Reshaping a minibinder against a MaoC-like protein

How can a small protein grip the edge of a β-sheet? On the target here, a MaoC-like domain-containing protein from Myxococcota, the site mixed exposed backbone groups with hydrophobic patches and positively charged arginines. A binder had to cover the greasy surface while replacing the hydrogen bonds that polar groups would otherwise make with water.

Target sequence: MPIPDDFEQESLYAPSQWYVHDVLEIDRDGDRVVALIDTNRIGELVEAQRPWPGHEPHLPGAVAIQVTGTLGNLHALYVLGLKASEGWVGYGTHVRDARFRKMGRIGPPIHATLTATRKRQMQGVWFVNYRFVFEQDGEPVYESEQTAAWRRHPGAAS

Starting minibinder: SDEELAKITFQDIFDLQYIDKKKASKLFTEYMKYLKRNGEWDDDEDPNAEYVVVPFGDPSLYLLN

Predicted complex (target, then binder):
């Protein structure tokens, strides 16, 4: 399924920095987002990899990190209803248990899953705990737990 | 002090992030500790957890945390 058209209007990053090429699931009741990384469409961060022996084409760690942001943005918009056009912005606050379990390969797609394991509102701010699991060929390549705060910027209320 | 922490909000901390990122992260951590010791934050196993405040999705989360 293509990425919804209004995500481009509301996303924190332009499409070139999403590194997500399809959205497979948005489960509002389960707070779950599943997306696809087409490893053949990553672009310069793969194309710049030099072919030294033992330096095979691989998923850049920076791309995995950026995709956690894209997934969180999809969840914020489509599960929590937080629109950037209404002044909502997010902050990363904590990461733990970040592990690159296996080197991601170029070729097979990666299924990237966010689950919001906890969400709460305090002082008008949404606090969200995430679990991320990225898989390729049924094997985990990246996982982490992260937290974020989403607040409405007061200057955007015009 | 707890008296000063009782007077601030998360919005004050997030606004500070645009001026002094390190100070905002330190204040956020102290405010979270304050909320936890006053029973206003009930989900964290680590009362001494250290936090940052970085733009969402920014990889500096991994370097500063």

All structures and binding outcomes below were computed, and none was measured.

The 65-residue binder began with its second helix against target Tyr91 and Arg151, its third helix near target Met122 and Phe127, and a long loop along the target strand from Gly90 to Val95. Each step applied mutations to the incumbent, the best binder so far.

1. Tyrosine 31 to tryptophan was paired with leucine 61 to methionine. Tyr31, in the third helix, had hydrogen-bonded to target Gln123, while Leu61, in the loop, had covered target Gly92 through Val95. In this variant, predicted recognition of the target was far poorer, and the starting design remained the incumbent. No reliable pose emerged. A bulkier ring or a more flexible chain may have fitted badly, but their effects could not be separated.

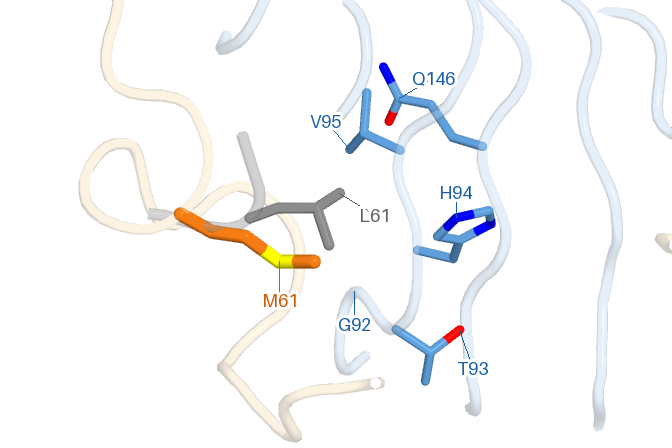
Leucine 61 to methionine near target Gly92 through Val95 and Gln146, with the old side chain gray, the new one orange and target residues blue. These views use one predicted model apiece and draw its polar contacts as dashes; the text goes by what most predictions agree on, which may be fewer bonds.

2. Valine 53 to arginine came with proline 55 to tyrosine, both in the loop. Val53 had rested on target Tyr91, and Pro55 had grazed target Gly90 through Gly92. Put simply, the pair was predicted to make the binder stick far less tightly, and it was dropped. The binder could not be placed with confidence. Losing proline's rigidity or introducing a long, charged side chain may have disturbed pairing with the target strand.

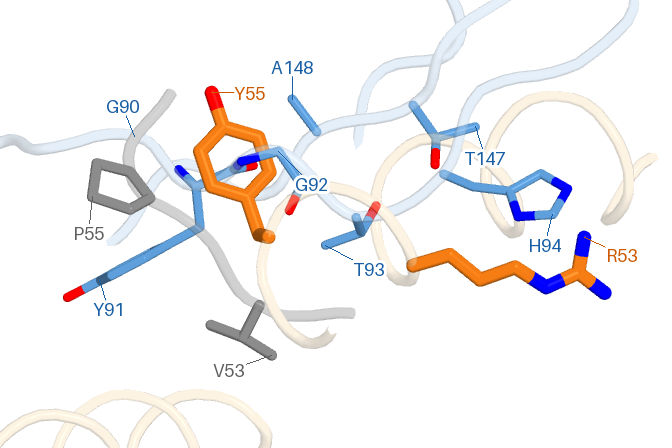
Valine 53 to arginine and proline 55 to tyrosine, overlaid on the earlier pose beside target Gly90 through His94.

3. Phenylalanine 14 to aspartate accompanied valine 52 to isoleucine. From the second helix, Phe14 had contacted target Tyr91, Val125, Ala149 and Arg151; in the loop, Val52 had paired backbones with target Thr93. The prediction was that these mutations greatly weakened binding, so neither was kept. With no dependable pose, the cause was uncertain, though placing a charge on a largely hydrophobic patch seemed costlier than adding one carbon.

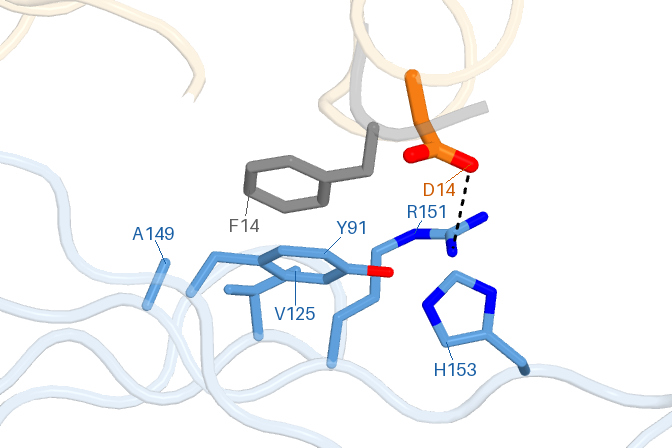
Phenylalanine 14 to aspartate among target Tyr91, Val125, Ala149 and Arg151.

4. This step changed aspartate 15 to serine and tyrosine 62 to histidine. Helical Asp15 had formed a salt bridge with target Arg151. Loop residue Tyr62 had touched target Ile65, Val95 and Ala98 and hydrogen-bonded to Tyr142 and Gln146. With these mutations, the modelled binder held the target about as firmly, and the incumbent stayed. Ser15 made no lasting contact, while His62 retained target Ile65, Val95 and Tyr142. The salt bridge appeared dispensable, and a smaller polar ring adequate.

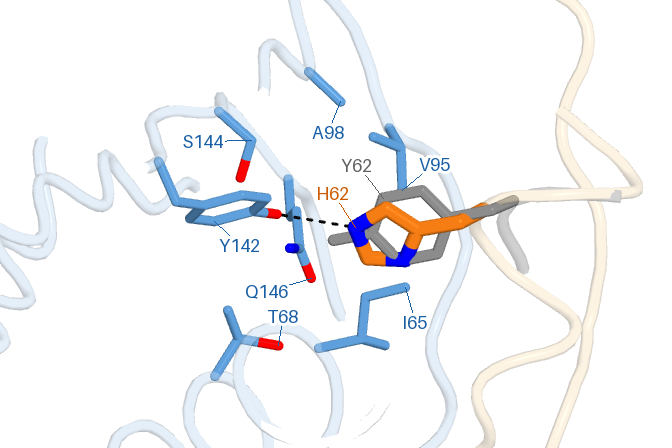
Tyrosine 62 to histidine near target Ile65, Val95, Tyr142 and Gln146.

5. Valine 53 to alanine was combined with asparagine 65 to serine. Val53 had leaned on target Tyr91, and the terminal Asn65 had hydrogen-bonded to target His94 and the backbone of Val95. In this variant, computed recognition was poorer, and it was set aside. Ala53 only brushed target Gly92, and Ser65 found no steady partner. Both shorter side chains probably fell short of the surface.

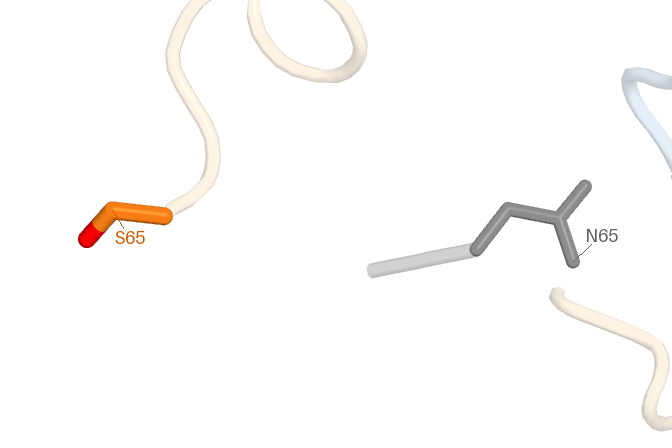
Asparagine 65 to serine, with the old binder overlaid on the new pose and no target residue close enough to draw.

6. Glutamine 11 to asparagine and glutamine 17 to tyrosine altered the second helix. Gln11 had hydrogen-bonded to target Arg151 and the backbone of Arg152; Gln17 had scarcely reached target Tyr91. Put simply, the pair was expected to make the binder stick more tightly, and this variant became the incumbent. Asn11 hydrogen-bonded to target Arg151 and the backbone of Gln123, Tyr17 lay against target Tyr91, and binder Tyr18 gained contact with target His153. Added aromatic packing, redirected hydrogen bonding or both may have helped.

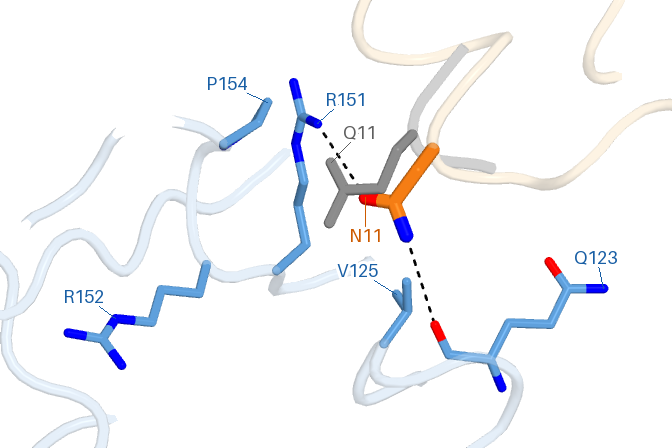
Glutamine 11 to asparagine near target Gln123, Arg151 and Arg152.

7. Asparagine 11 to aspartate came with tyrosine 62 to arginine. Asn11 had linked target Gln123 and Arg151, while Tyr62 had made mixed contacts around target Val95 and Tyr142. The expectation was that the pair weakened binding, so the incumbent stood. Asp11 formed a salt bridge with target Arg151 but lost Gln123, and Arg62 kept only target Ile65. The new charge pair apparently did not repay those losses.

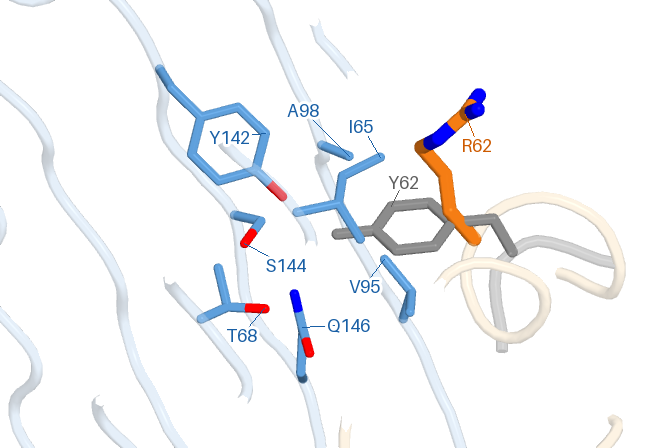
Tyrosine 62 to arginine near target Ile65, Val95, Tyr142 and Gln146.

8. Threonine 9 to isoleucine joined phenylalanine 14 to leucine. Thr9, just before the second helix, had skimmed target Gln123, and Phe14 had covered the patch around target Val125 and Ala149. With these mutations, the binder was predicted to hold far less firmly, and both were discarded. No trustworthy pose resulted. Hydrophobicity alone may not have replaced the broad ring, although Ile9 could also have contributed.

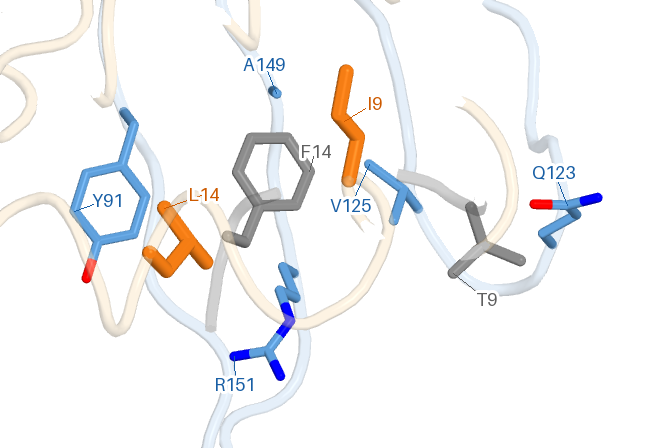
Threonine 9 to isoleucine and phenylalanine 14 to leucine near target Tyr91, Gln123, Val125 and Ala149.

9. Phenylalanine 14 to methionine was tried with tyrosine 62 to valine. Phe14 had sat against target Tyr91 and Arg151, and Tyr62 against target Ile65 and Val95. In this variant, modelled recognition was much poorer, leaving the incumbent in place. The pose was too uncertain to interpret, but removing rings from two separate patches plausibly loosened both.

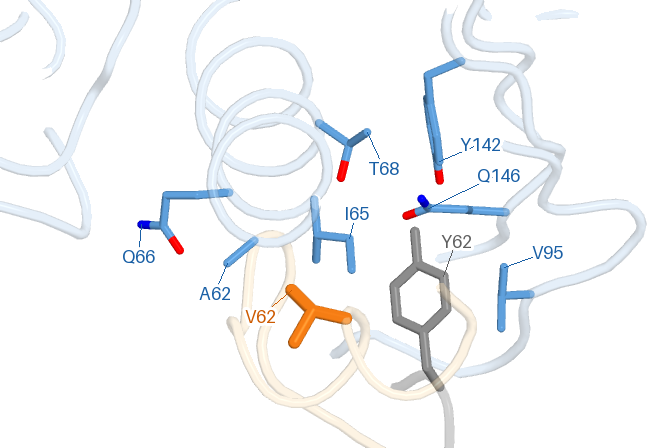
Tyrosine 62 to valine, overlaid on the earlier pose near target Ile65, Val95 and Tyr142.

10. Phenylalanine 10 to histidine accompanied tyrosine 62 to isoleucine. Phe10, early in the second helix, had pressed against target Gln123 and Phe127; Tyr62 had hydrogen-bonded to target Tyr142 and Gln146. Put simply, the binder was computed to stick far less tightly, and the pair was rejected. No convincing complex formed. Histidine may have been too polar for its patch, and isoleucine's side chain could offer no hydrogen bonds.

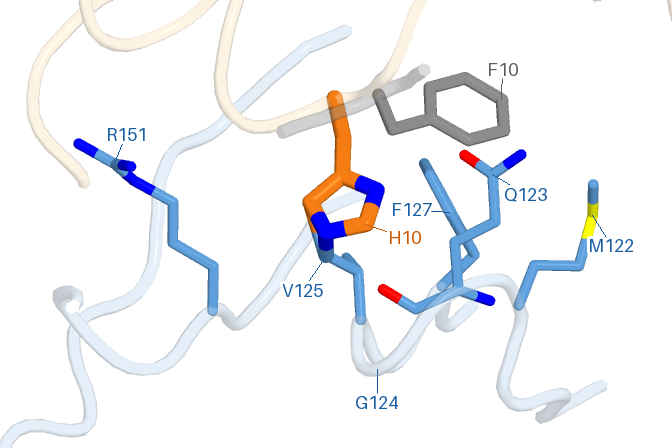
Phenylalanine 10 to histidine near target Met122, Gln123 and Phe127.

11. Valine 54 to tyrosine and phenylalanine 56 to serine altered the loop. Val54 had paired backbones with target Gly92, while Phe56 had filled a pocket whose lining included target Leu12, Gly69, Tyr130 and Trp150. The prediction was that the pair weakened binding, and it was not retained. Tyr54 kept the backbone bond and reached target Thr93, but Ser56 made only glancing contacts, and binder Asn11 lost its hydrogen bonds to the target. Emptying the pocket was the likeliest cost.

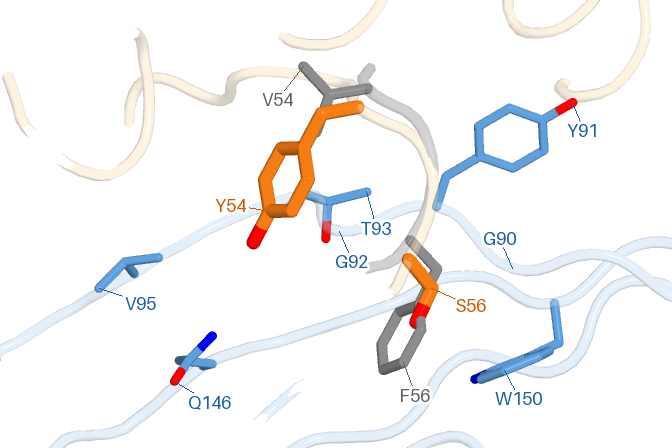
Valine 54 to tyrosine and phenylalanine 56 to serine beside target Gly90 through Thr93 and Trp150.

12. Phenylalanine 10 to arginine was paired with aspartate 43 to tryptophan. Phe10 had touched target Gln123 and Phe127, and loop residue Asp43 had formed salt bridges with target Arg118 and Arg120. With these mutations, the binder was expected to hold much less firmly, so the incumbent remained. No reliable pose was found. Adding positive charge and removing negative charge probably suited this arginine-rich surface poorly.

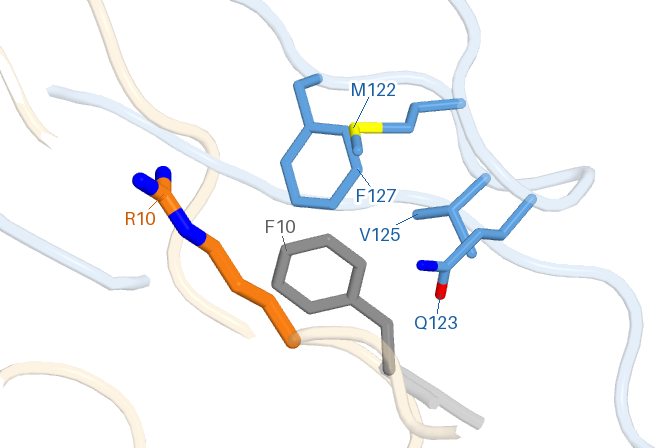
Phenylalanine 10 to arginine, overlaid on the earlier pose near target Met122, Gln123, Val125 and Phe127.

13. Tyrosine 18 to phenylalanine came with proline 55 to leucine. Helical Tyr18 had hydrogen-bonded to target Tyr91 and contacted His153, whereas Pro55 had only brushed the target strand. In this variant, predicted recognition was far poorer, and neither mutation survived. The binder's placement was unresolved. The missing hydroxyl may have mattered, or, as in step 2, the loop may have needed proline to hold its shape.

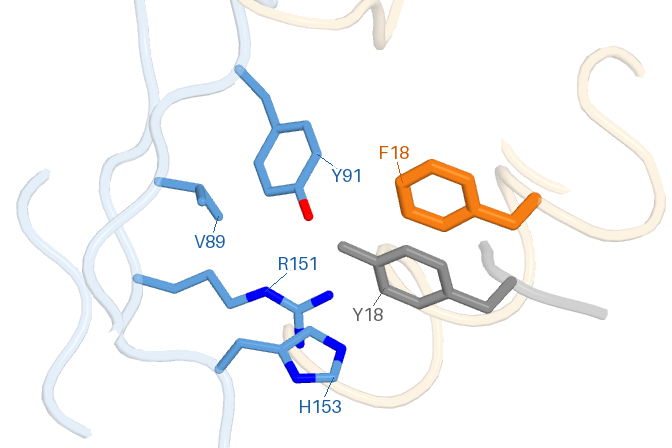
Tyrosine 18 to phenylalanine near target Val89, Tyr91, Arg151 and His153.

14. Valine 53 to leucine joined phenylalanine 56 to leucine. Val53 had contacted target Tyr91; Phe56 had occupied the pocket and paired backbones with target Gly90. Put simply, the binder was predicted to stick about as before, and the incumbent was kept. Leu53 still touched target Tyr91. Leu56 met target Leu12, Gly69, Asn73 and Trp150, and its backbone hydrogen-bonded to Tyr13. A smaller hydrophobe seemed acceptable in this pocket.

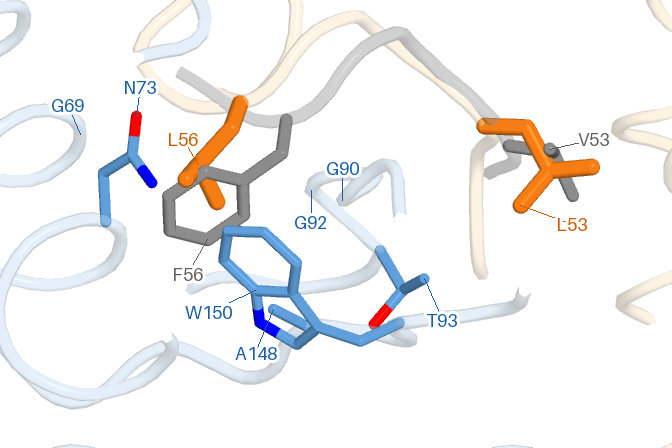
Valine 53 to leucine and phenylalanine 56 to leucine near target Gly69, Asn73, Gly92 and Trp150.

15. Threonine 9 to valine accompanied phenylalanine 56 to tyrosine. Thr9 had lightly touched target Gln123, and Phe56 had nestled against target Gly69, Gly72 and Trp150. The expectation was that the pair sharply weakened binding, and it was dropped. No credible pose emerged. The pocket may have lacked room or a partner for a hydroxyl. Alternatively, Thr9 may have stabilized the start of its helix, which would also fit step 8.

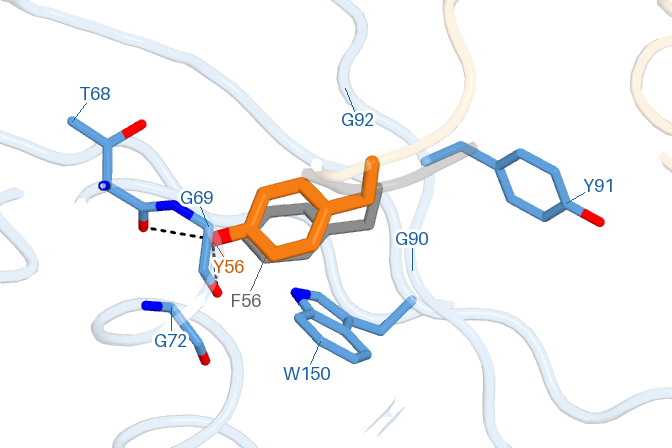
Phenylalanine 56 to tyrosine among target Gly69, Gly72, Gly90 and Trp150.

16. Phenylalanine 28 to tyrosine was combined with glutamate 45 to glutamine. Phe28, in the third helix, had rested on target Thr93 and Phe127; Glu45, in the loop, had grazed target Arg96. With these mutations, the modelled binder held about as firmly, and the incumbent was unchanged. Tyr28 kept only target Thr93, and Gln45 had no stable partner. Binder Asp42 and Asp43 rearranged their polar contacts, perhaps offsetting the lost packing.

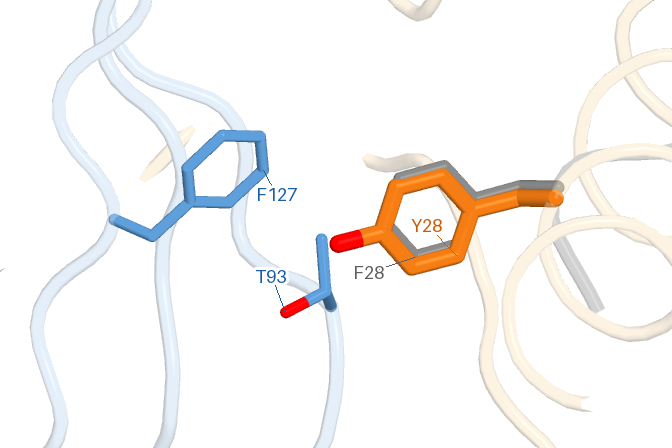
Phenylalanine 28 to tyrosine beside target Thr93 and Phe127.

17. Serine 1 to glycine came with serine 60 to arginine. Neither serine, at the chain's start or in the long loop, had steadily touched the target. In this variant, predicted recognition was better, and it became the incumbent. Neither new residue made a steady contact. Elsewhere, the backbone of binder Phe14 gained a hydrogen bond to target Arg151, Asp42 gained a salt bridge to target Arg120, and Asp43 let go of target Arg118. These contacts did not clearly explain the improvement.

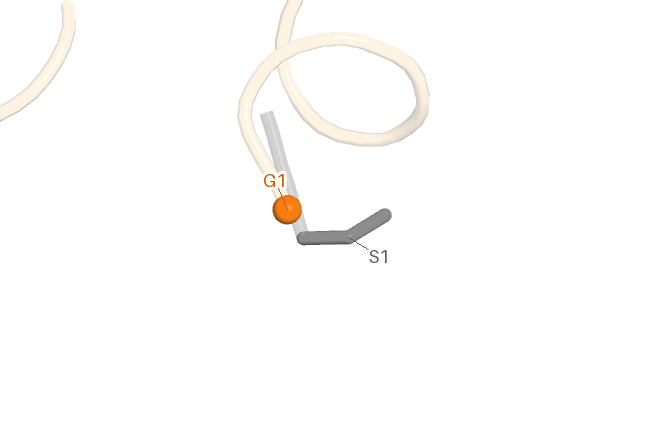
Serine 1 to glycine, with no target residue close enough to draw.

The best design overall carried serine 1 to glycine, glutamine 11 to asparagine, glutamine 17 to tyrosine and serine 60 to arginine. It was predicted to bind far better than the starting design, with a confidently modelled interface.

Final sequence: GDEELAKITFNDIFDLYYIDKKKASKLFTEYMKYLKRNGEWDDDEDPNAEYVVVPFGDPRLYLLN

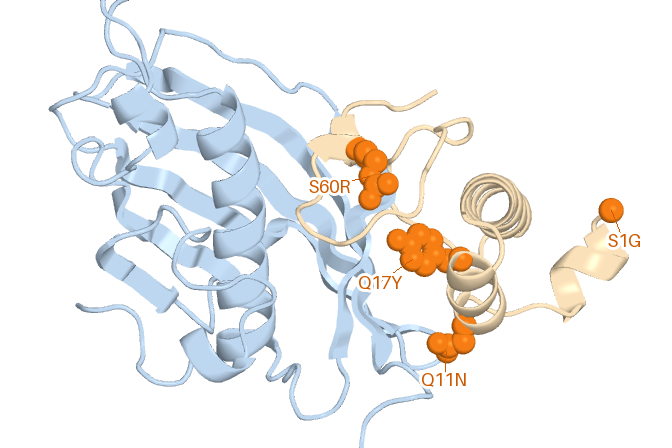
The final complex, with the target pale blue, the binder pale orange and side chains that differ from the start as orange spheres.

What did this target want from a binder? Along the second helix, the predictions favored aromatic side chains: Phe10 against target Phe127, Phe14 over target Val125 and Ala149, and Tyr17 and Tyr18 beside target Tyr91. Binder Asn11 supplied hydrogen bonds nearby, and acidic residues at 42 and 43 complemented the target's arginines.

In the loop, they favored backbone pairing through binder positions 52, 54 and 56, a hydrophobe such as valine or leucine at 53, and phenylalanine or leucine at 56. Binder Leu61 covered the target strand, and position 62 fared best with a ring able to hydrogen-bond, either tyrosine or histidine.

The predictions argued against removing the binder's phenylalanines at 10 and 14, replacing Thr9 or Pro55, placing serine or tyrosine at 56, or putting a nonaromatic residue at 62. Because mutations always came in pairs, each of these preferences remained an inference.